User: Which surface of the molybdenum-pterin-binding protein MopA does this nanobody cover?

Target: MSGRRRYATFMDASNPSSSSPGAGTPRVRLQIKQGAAIGPGKAALLEALERTGSISAAGRELGMSYRRAWLLIHSVNQAYRQPLVEASKGGAGGGGAQLTPLGREVLSLYRRMERKALRAIQPEIETLQQMLHE

Starting nanobody: QVQLQESGGGLVQAGGSLRLSCAASRSLSSFAMMNWYRQPPGMQRELVATIFSLGDTEYADSVKGRFTISRDRARNTVYLQMNSLKPEDTGVYYCNAIGLDARSGRELDYWGQGTQVTVSS

Predicted starting complex, target first:
Amino acid sequence: MSGRRRYATFMDASNPSSSSPGAGTPRVRLQIKQGAAIGPGKAALLEALERTGSISAAGRELGMSYRRAWLLIHSVNQAYRQPLVEASKGGAGGGGAQLTPLGREVLSLYRRMERKALRAIQPEIETLQQMLHE
Amino acid sequence: QVQLQESGGGLVQAGGSLRLSCAASRSLSSFAMMNWYRQPPGMQRELVATIFSLGDTEYADSVKGRFTISRDRARNTVYLQMNSLKPEDTGVYYCNAIGLDARSGRELDYWGQGTQVTVSS
């Protein structure tokens, strides 16, 4: 490792009110460098934004406030050399948003990394699951 | 440290207009949103208008259609254009900026000192 921290196989602690699937599927959060993290919460927001084209609608899909959604979008747009989310030209009111090409690439890469990581640590996950309280 | 400096307040007759300015000591791109609040005499501070990082805006119902929030990124300044002013718009107007701590993700909340707006009947 090049000195970066990695968070794998545990809940995203930065979103405690999330309905994170603690009983179903293990999740990963990756700290690429200090101040630059991507995990289930940010990935879910980017996916919801791609489906809806609206920050308000994406927030509602995920049960998060409009203000919280904007804080997460600001976070990802500050973390990379180019924005991941941009304003889109909507109808008369404007007000839409969409992923940039970089945003789609980052989301795709995160999901690929997540799948590979979970596959690689499956034996450890199984061991830990036998230690959990029923 | 972020500093916010409001200006443009004053005394104005009902029906008149004022433009408030808020100069920030840091690039506006460092904030997730910037807000105008106001505190009427004897009342709690209330949100008036917000501009979000990508340019979306929101307004309190009591000012919608009369007030416009805008920004000039080159001057690191946010404005509040207040038209058709009413006596109930009287109060101290505060500029507020919300950022994030890059390491912890914690909200960082910055406030100006406020500017008085008085609308006479």

Advisor: Mainly a helical face, running from the target's Tyr66 and Arg67 past Trp70, Leu71 and His74 to Gln78, plus a neighbouring strand at Val85 to Ala87. Numbering is sequential along each chain, not an antibody scheme. All structures and binding effects here are computed, and none has been checked by experiment.

User: What does p.Phe31Arg + p.Phe52Val + p.Glu58Ser + p.Arg103Gln do to the nanobody?

Advisor: In CDR2, Phe52 lies against the target's Tyr66 and Trp70, and Glu58 against Tyr66. Phe31 in CDR1 grazes His74, and Arg103 in CDR3 grazes Gln34. The modelled interface deteriorates sharply, and no reliable pose emerges. Losing aromatic packing at 52 could contribute, but the mutations cannot be separated.

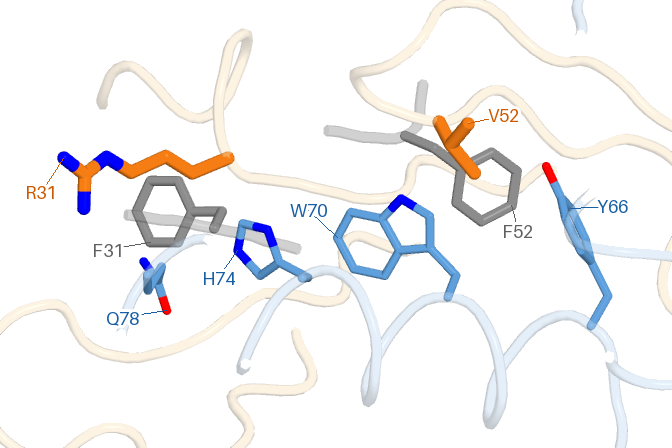
Nanobody p.Phe52Val + p.Phe31Arg, with old side chains gray, new ones orange, and target Tyr66, Trp70, His74 and Gln78 blue. The close-ups each come from a single predicted structure, whose polar contacts are dashed; the discussion ignores those that don't recur across predictions.

User: And p.Ser53Ala alone?

Advisor: Ser53 in CDR2 lightly touches the target's Trp70 and His74. The modelled interaction gets weaker. Alanine keeps only the Trp70 contact, so the hydroxyl may help seat the loop beside His74.

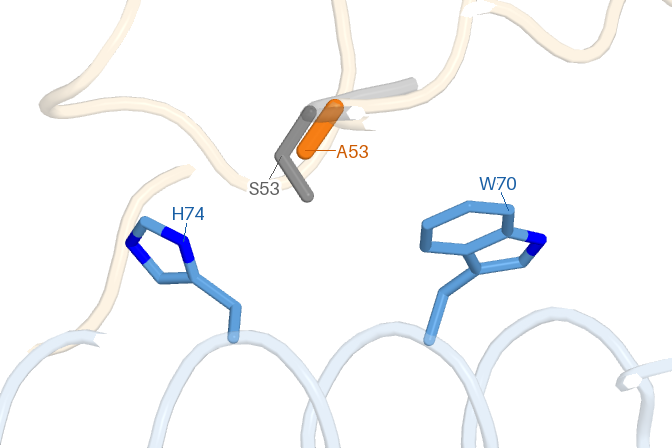
p.Ser53Ala beside target Trp70 and His74.

User: What about p.Ser29Arg + p.Ser30Glu + p.Leu54Ala + p.Leu100His?

Advisor: The backbones of CDR1's Ser29 and Ser30 hydrogen-bond to the target's Gln78 and His74, respectively. Leu54 covers Trp70 and the strand, while Leu100 in CDR3 meets Leu71, His74 and Ser75. This design is far inferior by the score and cannot be placed with confidence. Replacing both leucines plausibly strips away hydrophobic packing, though the new charges might also matter.

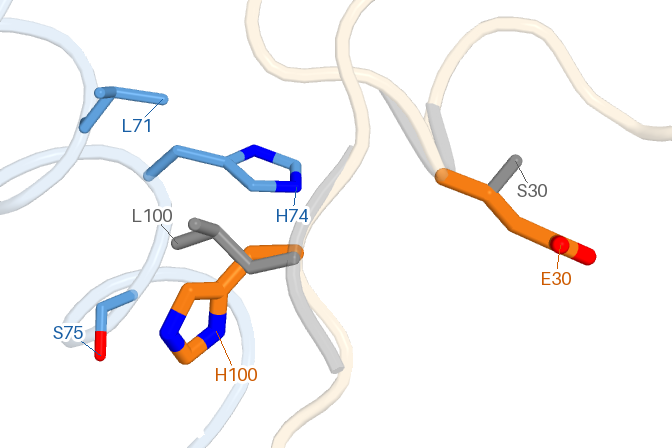
p.Leu100His + p.Ser30Glu overlaid on the earlier pose, with target Leu71, His74 and Ser75.

User: How does p.Ser29Ala fare?

Advisor: Ser29 holds that backbone bond to the target's Gln78. The modelled interaction is essentially unchanged. Alanine merely brushes His74 and Gln78, suggesting that neither the bond nor the hydroxyl contributes much. The starting sequence remains the best design so far.

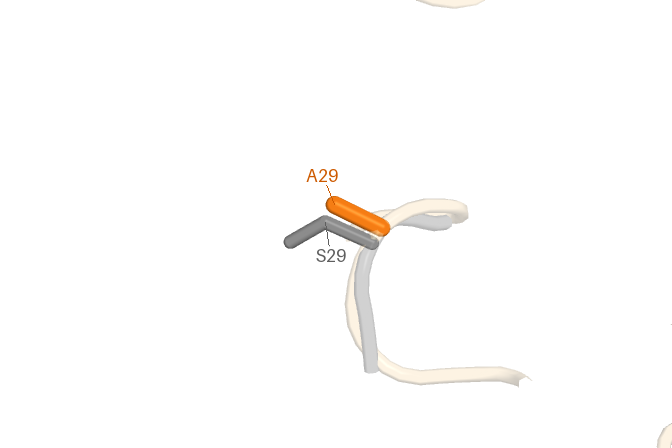
p.Ser29Ala, with no target residue near enough to draw.

User: What happens with p.Ile98Gln?

Advisor: Ile98 in CDR3 makes only glancing contact with the target's Arg67 and Leu71. The modelled interface improves, making this the best design so far. Gln98 hydrogen-bonds to Arg67, as the nanobody's Asn35 and Thr50 now do, and its Glu107 switches its salt bridge from Arg67 to Arg68. Arginine's charged tip is a good hydrogen-bond donor, so the gain may come from this whole polar rearrangement.

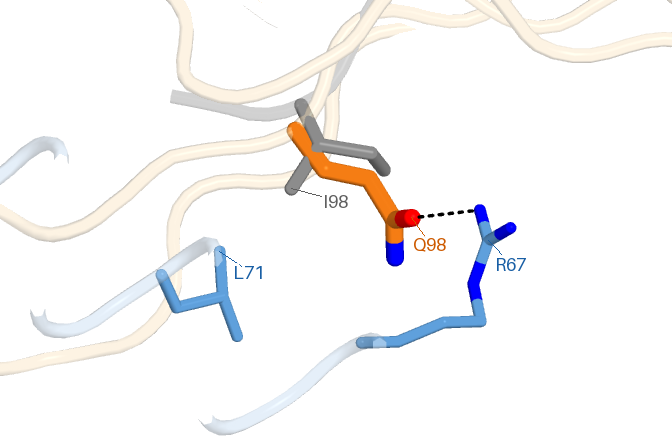
p.Ile98Gln with target Arg67 and Leu71.

User: Keeping Gln98, what does p.Leu54Val do?

Advisor: Leu54 now rests on the target's Trp70, Glu86 and Ala87. The modelled interaction weakens. Valine reaches only Trp70, and the pose shifts. The nanobody gains hydrogen bonds from the Ala32 backbone and Ser53 to Trp70, and from Asp56 to Tyr66, but loses the packing of Asp56 on Trp70 and Glu58 on Tyr66. Valine is probably too short to span helix and strand.

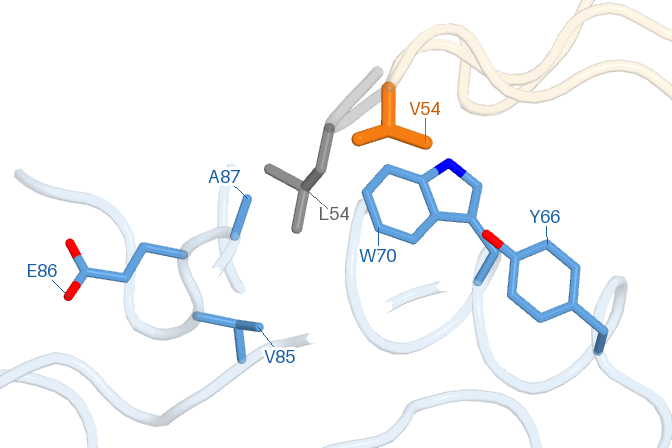
p.Leu54Val with target Tyr66, Trp70 and Val85 to Ala87.

User: And p.Glu58Gln + p.Gln98Met + p.Gly99Tyr + p.Arg103Phe?

Advisor: Glu58 leans on the target's Tyr66, and Gln98 bonds to Arg67. In CDR3, Gly99 skims Leu71 and Arg103 skims Gln34. The modelled interaction gets stronger, so all four mutations carry forward in the best design so far.

Gln58 still packs against Tyr66. The rest touch lightly: Met98 at Arg67 and Leu71, Tyr99 at Leu71 and His74, and Phe103 at Gln34. These contacts do not explain the gain, and no single mutation can take credit. Gln98's hydrogen bond proves dispensable here, while those from Asn35 and Thr50 persist.

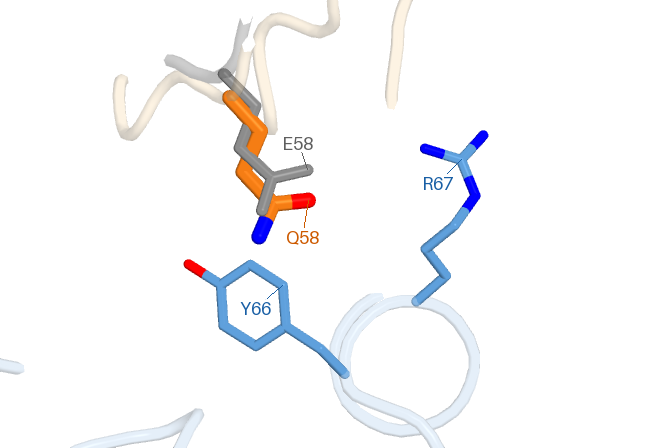
p.Glu58Gln with target Tyr66 and Arg67.

User: From there, what about p.Ala32Thr + p.Ser53Glu + p.Asp56Met + p.Gln58Tyr?

Advisor: Ala32 in CDR1 nestles against the target's Leu71 and His74. In CDR2, Ser53 brushes Trp70 and His74, Asp56 lies on Trp70, and Gln58 on Tyr66. The design is greatly inferior by the score, with its placement uncertain. Every replacement is larger, so crowding against the helix is one possible cause.

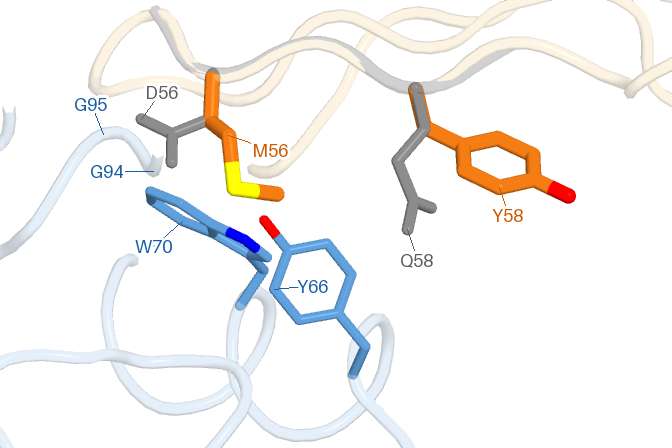
p.Asp56Met + p.Gln58Tyr superimposed on the earlier pose, with target Tyr66 and Trp70.

User: How about p.Phe31Asn + p.Asp56Ile + p.Gln58Ile + p.Met98Trp?

Advisor: Phe31 now bonds through its backbone to the target's His74. Asp56 and Gln58 flank Trp70 and Tyr66, and Met98 just reaches Arg67 and Leu71. The modelled interaction becomes much weaker, and no dependable pose is found. Branched isoleucines may suit the CDR2 edge poorly, or tryptophan may crowd Arg67.

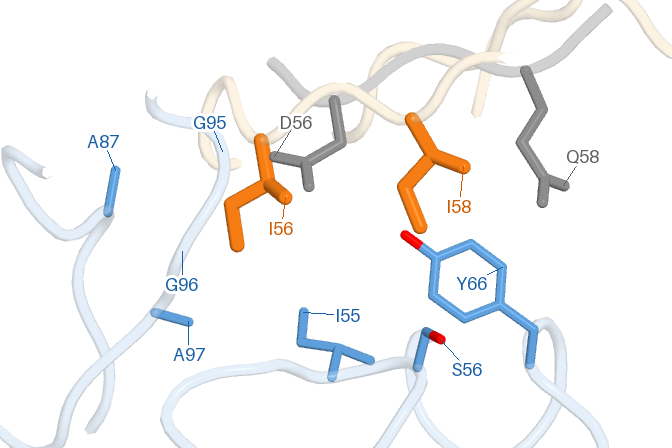
p.Asp56Ile + p.Gln58Ile near target Tyr66, Ala87 and Gly95.

User: What does p.Ser30Leu change?

Advisor: Ser30 has only a faint contact with the target's His74 at this point. The design is about level by the score and is not adopted. Leu30 gains a backbone hydrogen bond to His74 while Phe31 loses its own, an exchange that may cancel out.

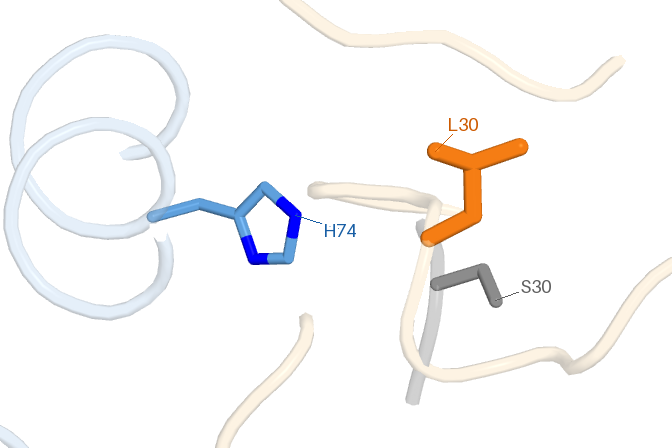
p.Ser30Leu beside target His74.

User: And p.Met33Arg?

Advisor: Met33 in CDR1 fits against the target's Arg67 and Leu71. The modelled interface deteriorates severely from this mutation alone, leaving no trustworthy pose. Methionine can pack against both leucine and the hydrocarbon stem of arginine. Its replacement likely forces a positive charge into that patch, close to Arg67's own.

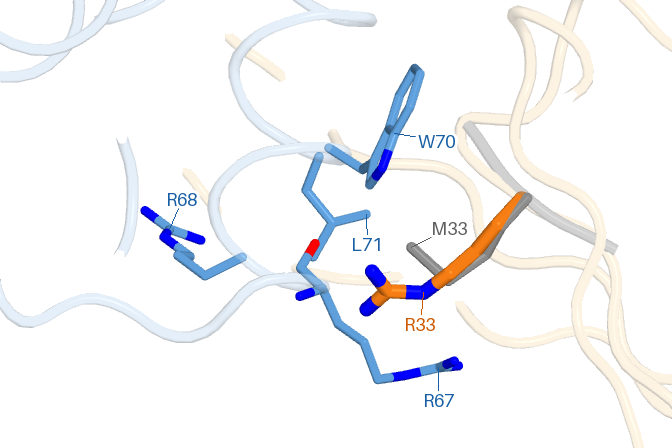
p.Met33Arg set onto the earlier pose, with target Arg67, Arg68, Trp70 and Leu71.

User: What follows from p.Phe31Trp + p.Thr50Pro + p.Phe52Pro + p.Leu54Ile?

Advisor: The Phe31 backbone bonds to the target's His74, and Thr50 in CDR2 to Arg67. Phe52 contacts Tyr66, Arg67 and Trp70, while Leu54 contacts Trp70 and Glu86. The modelled interaction is far weaker, with the binding arrangement unresolved. The prolines remove a hydroxyl and an aromatic ring and could distort CDR2, though individual effects are unknown.

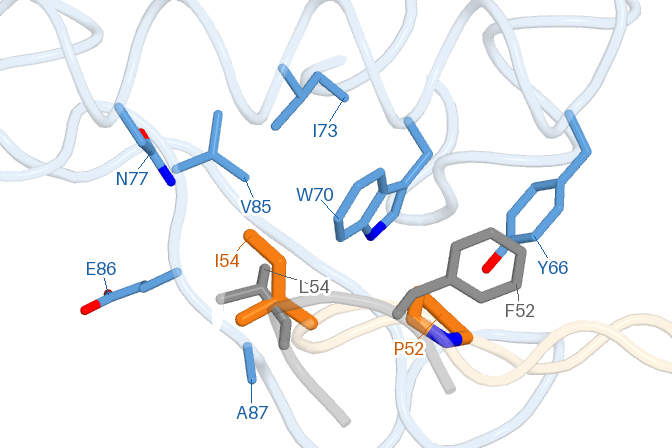
p.Leu54Ile + p.Phe52Pro with target Tyr66, Trp70 and Glu86.

User: What about p.Phe31Pro + p.Ala32Pro + p.Asn35Asp + p.Tyr99Trp?

Advisor: Besides Phe31's bond to the target's His74, these affect Ala32's packing and Tyr99's light touch on Leu71 and His74, and the bond from CDR1's Asn35 to Arg67. The result is markedly inferior by the score.

Asp35 forms a salt bridge with Arg67, Trp99 and Ser53 pack against His74, Met98 packs against Leu71, and Asp56 bonds to Tyr66. However, Pro31 loses the backbone bond, Pro32 keeps only His74, and Phe52 leaves Arg67. Adjacent prolines may strain CDR1 enough to outweigh the additions.

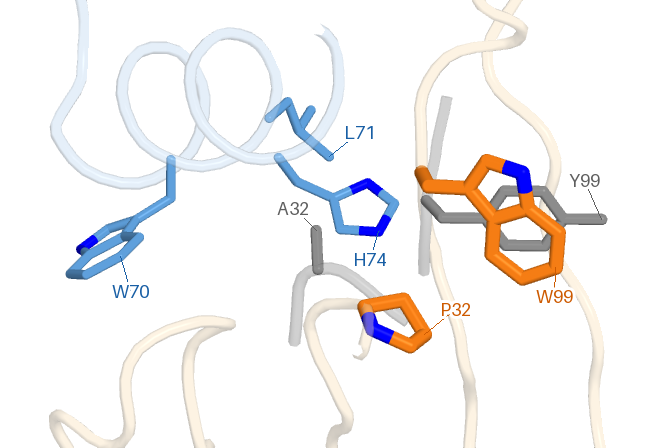
p.Ala32Pro + p.Tyr99Trp with target Trp70, Leu71 and His74.

User: And p.Met33Asp + p.Asp56Tyr + p.Leu100Glu + p.Ala102Trp?

Advisor: Met33 lies on the target's Arg67 and Leu71, Asp56 on Trp70, and Leu100 on Leu71, Leu72 and Ser75. Ala102 in CDR3 skirts the Gln34 to Ala36 loop. The modelled interface deteriorates greatly, and no convincing pose appears. Burying carboxylates against leucines would be costly, although the bulky aromatics could also interfere.

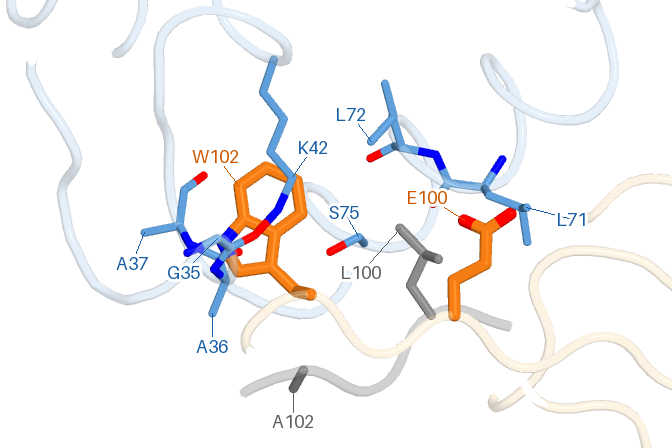
p.Leu100Glu + p.Ala102Trp overlaid on the earlier pose, with target Gly35, Ala36, Leu71, Leu72 and Ser75.

User: How does p.Ser29Arg + p.Phe31Met + p.Ser53Gly + p.Glu107Asp fare?

Advisor: Ser29 and Phe31 both bond to the target's His74 through their backbones, and Ser53 grazes Trp70 and His74. Glu107 in CDR3 pairs with Arg68 and packs against Leu71. The modelled interaction gets weaker.

The backbone bonds and salt bridge survive, but Asp107 loses Leu71 and Gly53 loses His74. Elsewhere, Ala32 bonds to Trp70, Asp56 bonds to Tyr66, and Ala102 meets Ser75, while packing disappears between Leu54 and Glu86, Asp56 and Trp70, and Gln58 and Tyr66. As with Val54, new hydrogen bonds apparently fail to compensate for looser CDR2 packing.

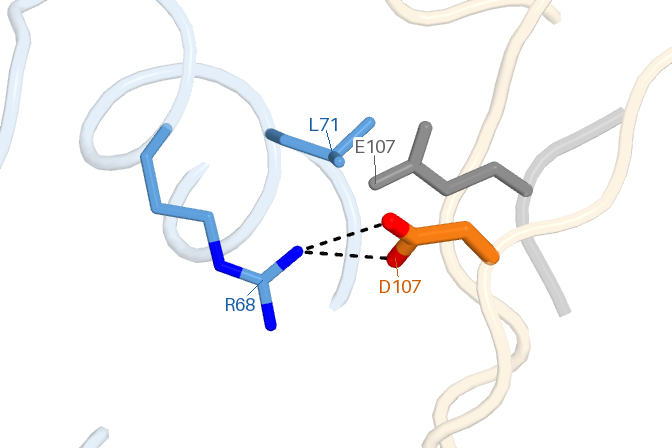
p.Glu107Asp with target Arg68 and Leu71.

User: Which design comes out best overall?

Advisor: The one carrying p.Glu58Gln + p.Ile98Met + p.Gly99Tyr + p.Arg103Phe relative to the start. It is far superior by the score, although its predicted interface is only moderately confident.

Its sequence: QVQLQESGGGLVQAGGSLRLSCAASRSLSSFAMMNWYRQPPGMQRELVATIFSLGDTQYADSVKGRFTISRDRARNTVYLQMNSLKPEDTGVYYCNAMYLDAFSGRELDYWGQGTQVTVSS

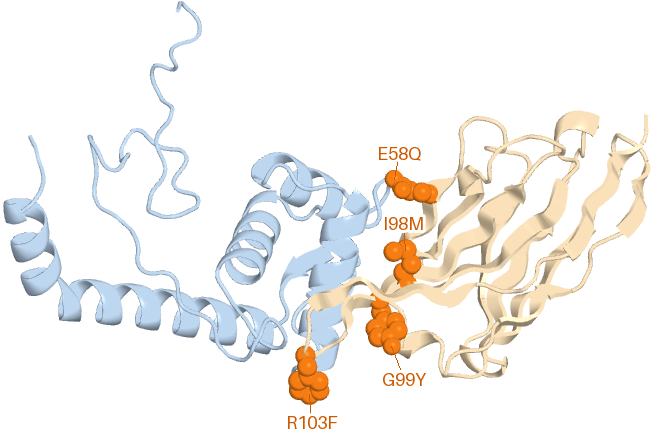
The whole final complex, with the target pale blue, the nanobody pale orange and the side chains that differ from the start as orange spheres.

User: So what does this target want from a binder?

Advisor: The predictions favor close packing along the helix, with polar partners for its arginines. They keep uncharged, hydrophobic side chains at nanobody positions 33 and 100 against the target's Leu71, an aromatic at 52 against Tyr66 and Trp70, and leucine's reach at 54. Asn35 and Thr50 hydrogen-bond to Arg67, Glu107 pairs with Arg68, and Asp56 and Gln58 flank the aromatic patch. Small Ala32 and Ser53 sit beside His74, which CDR1 bonds through its backbone; positions 29 and 30 tolerate some change.

Single mutations argue against arginine at 33, valine at 54 and alanine at 53. Combined mutations suggest, less firmly, avoiding prolines in CDR1 and CDR2, acids against Leu71, and added bulk at 56 and 58. Extra hydrogen bonds are not predicted to help when packing is lost along the way.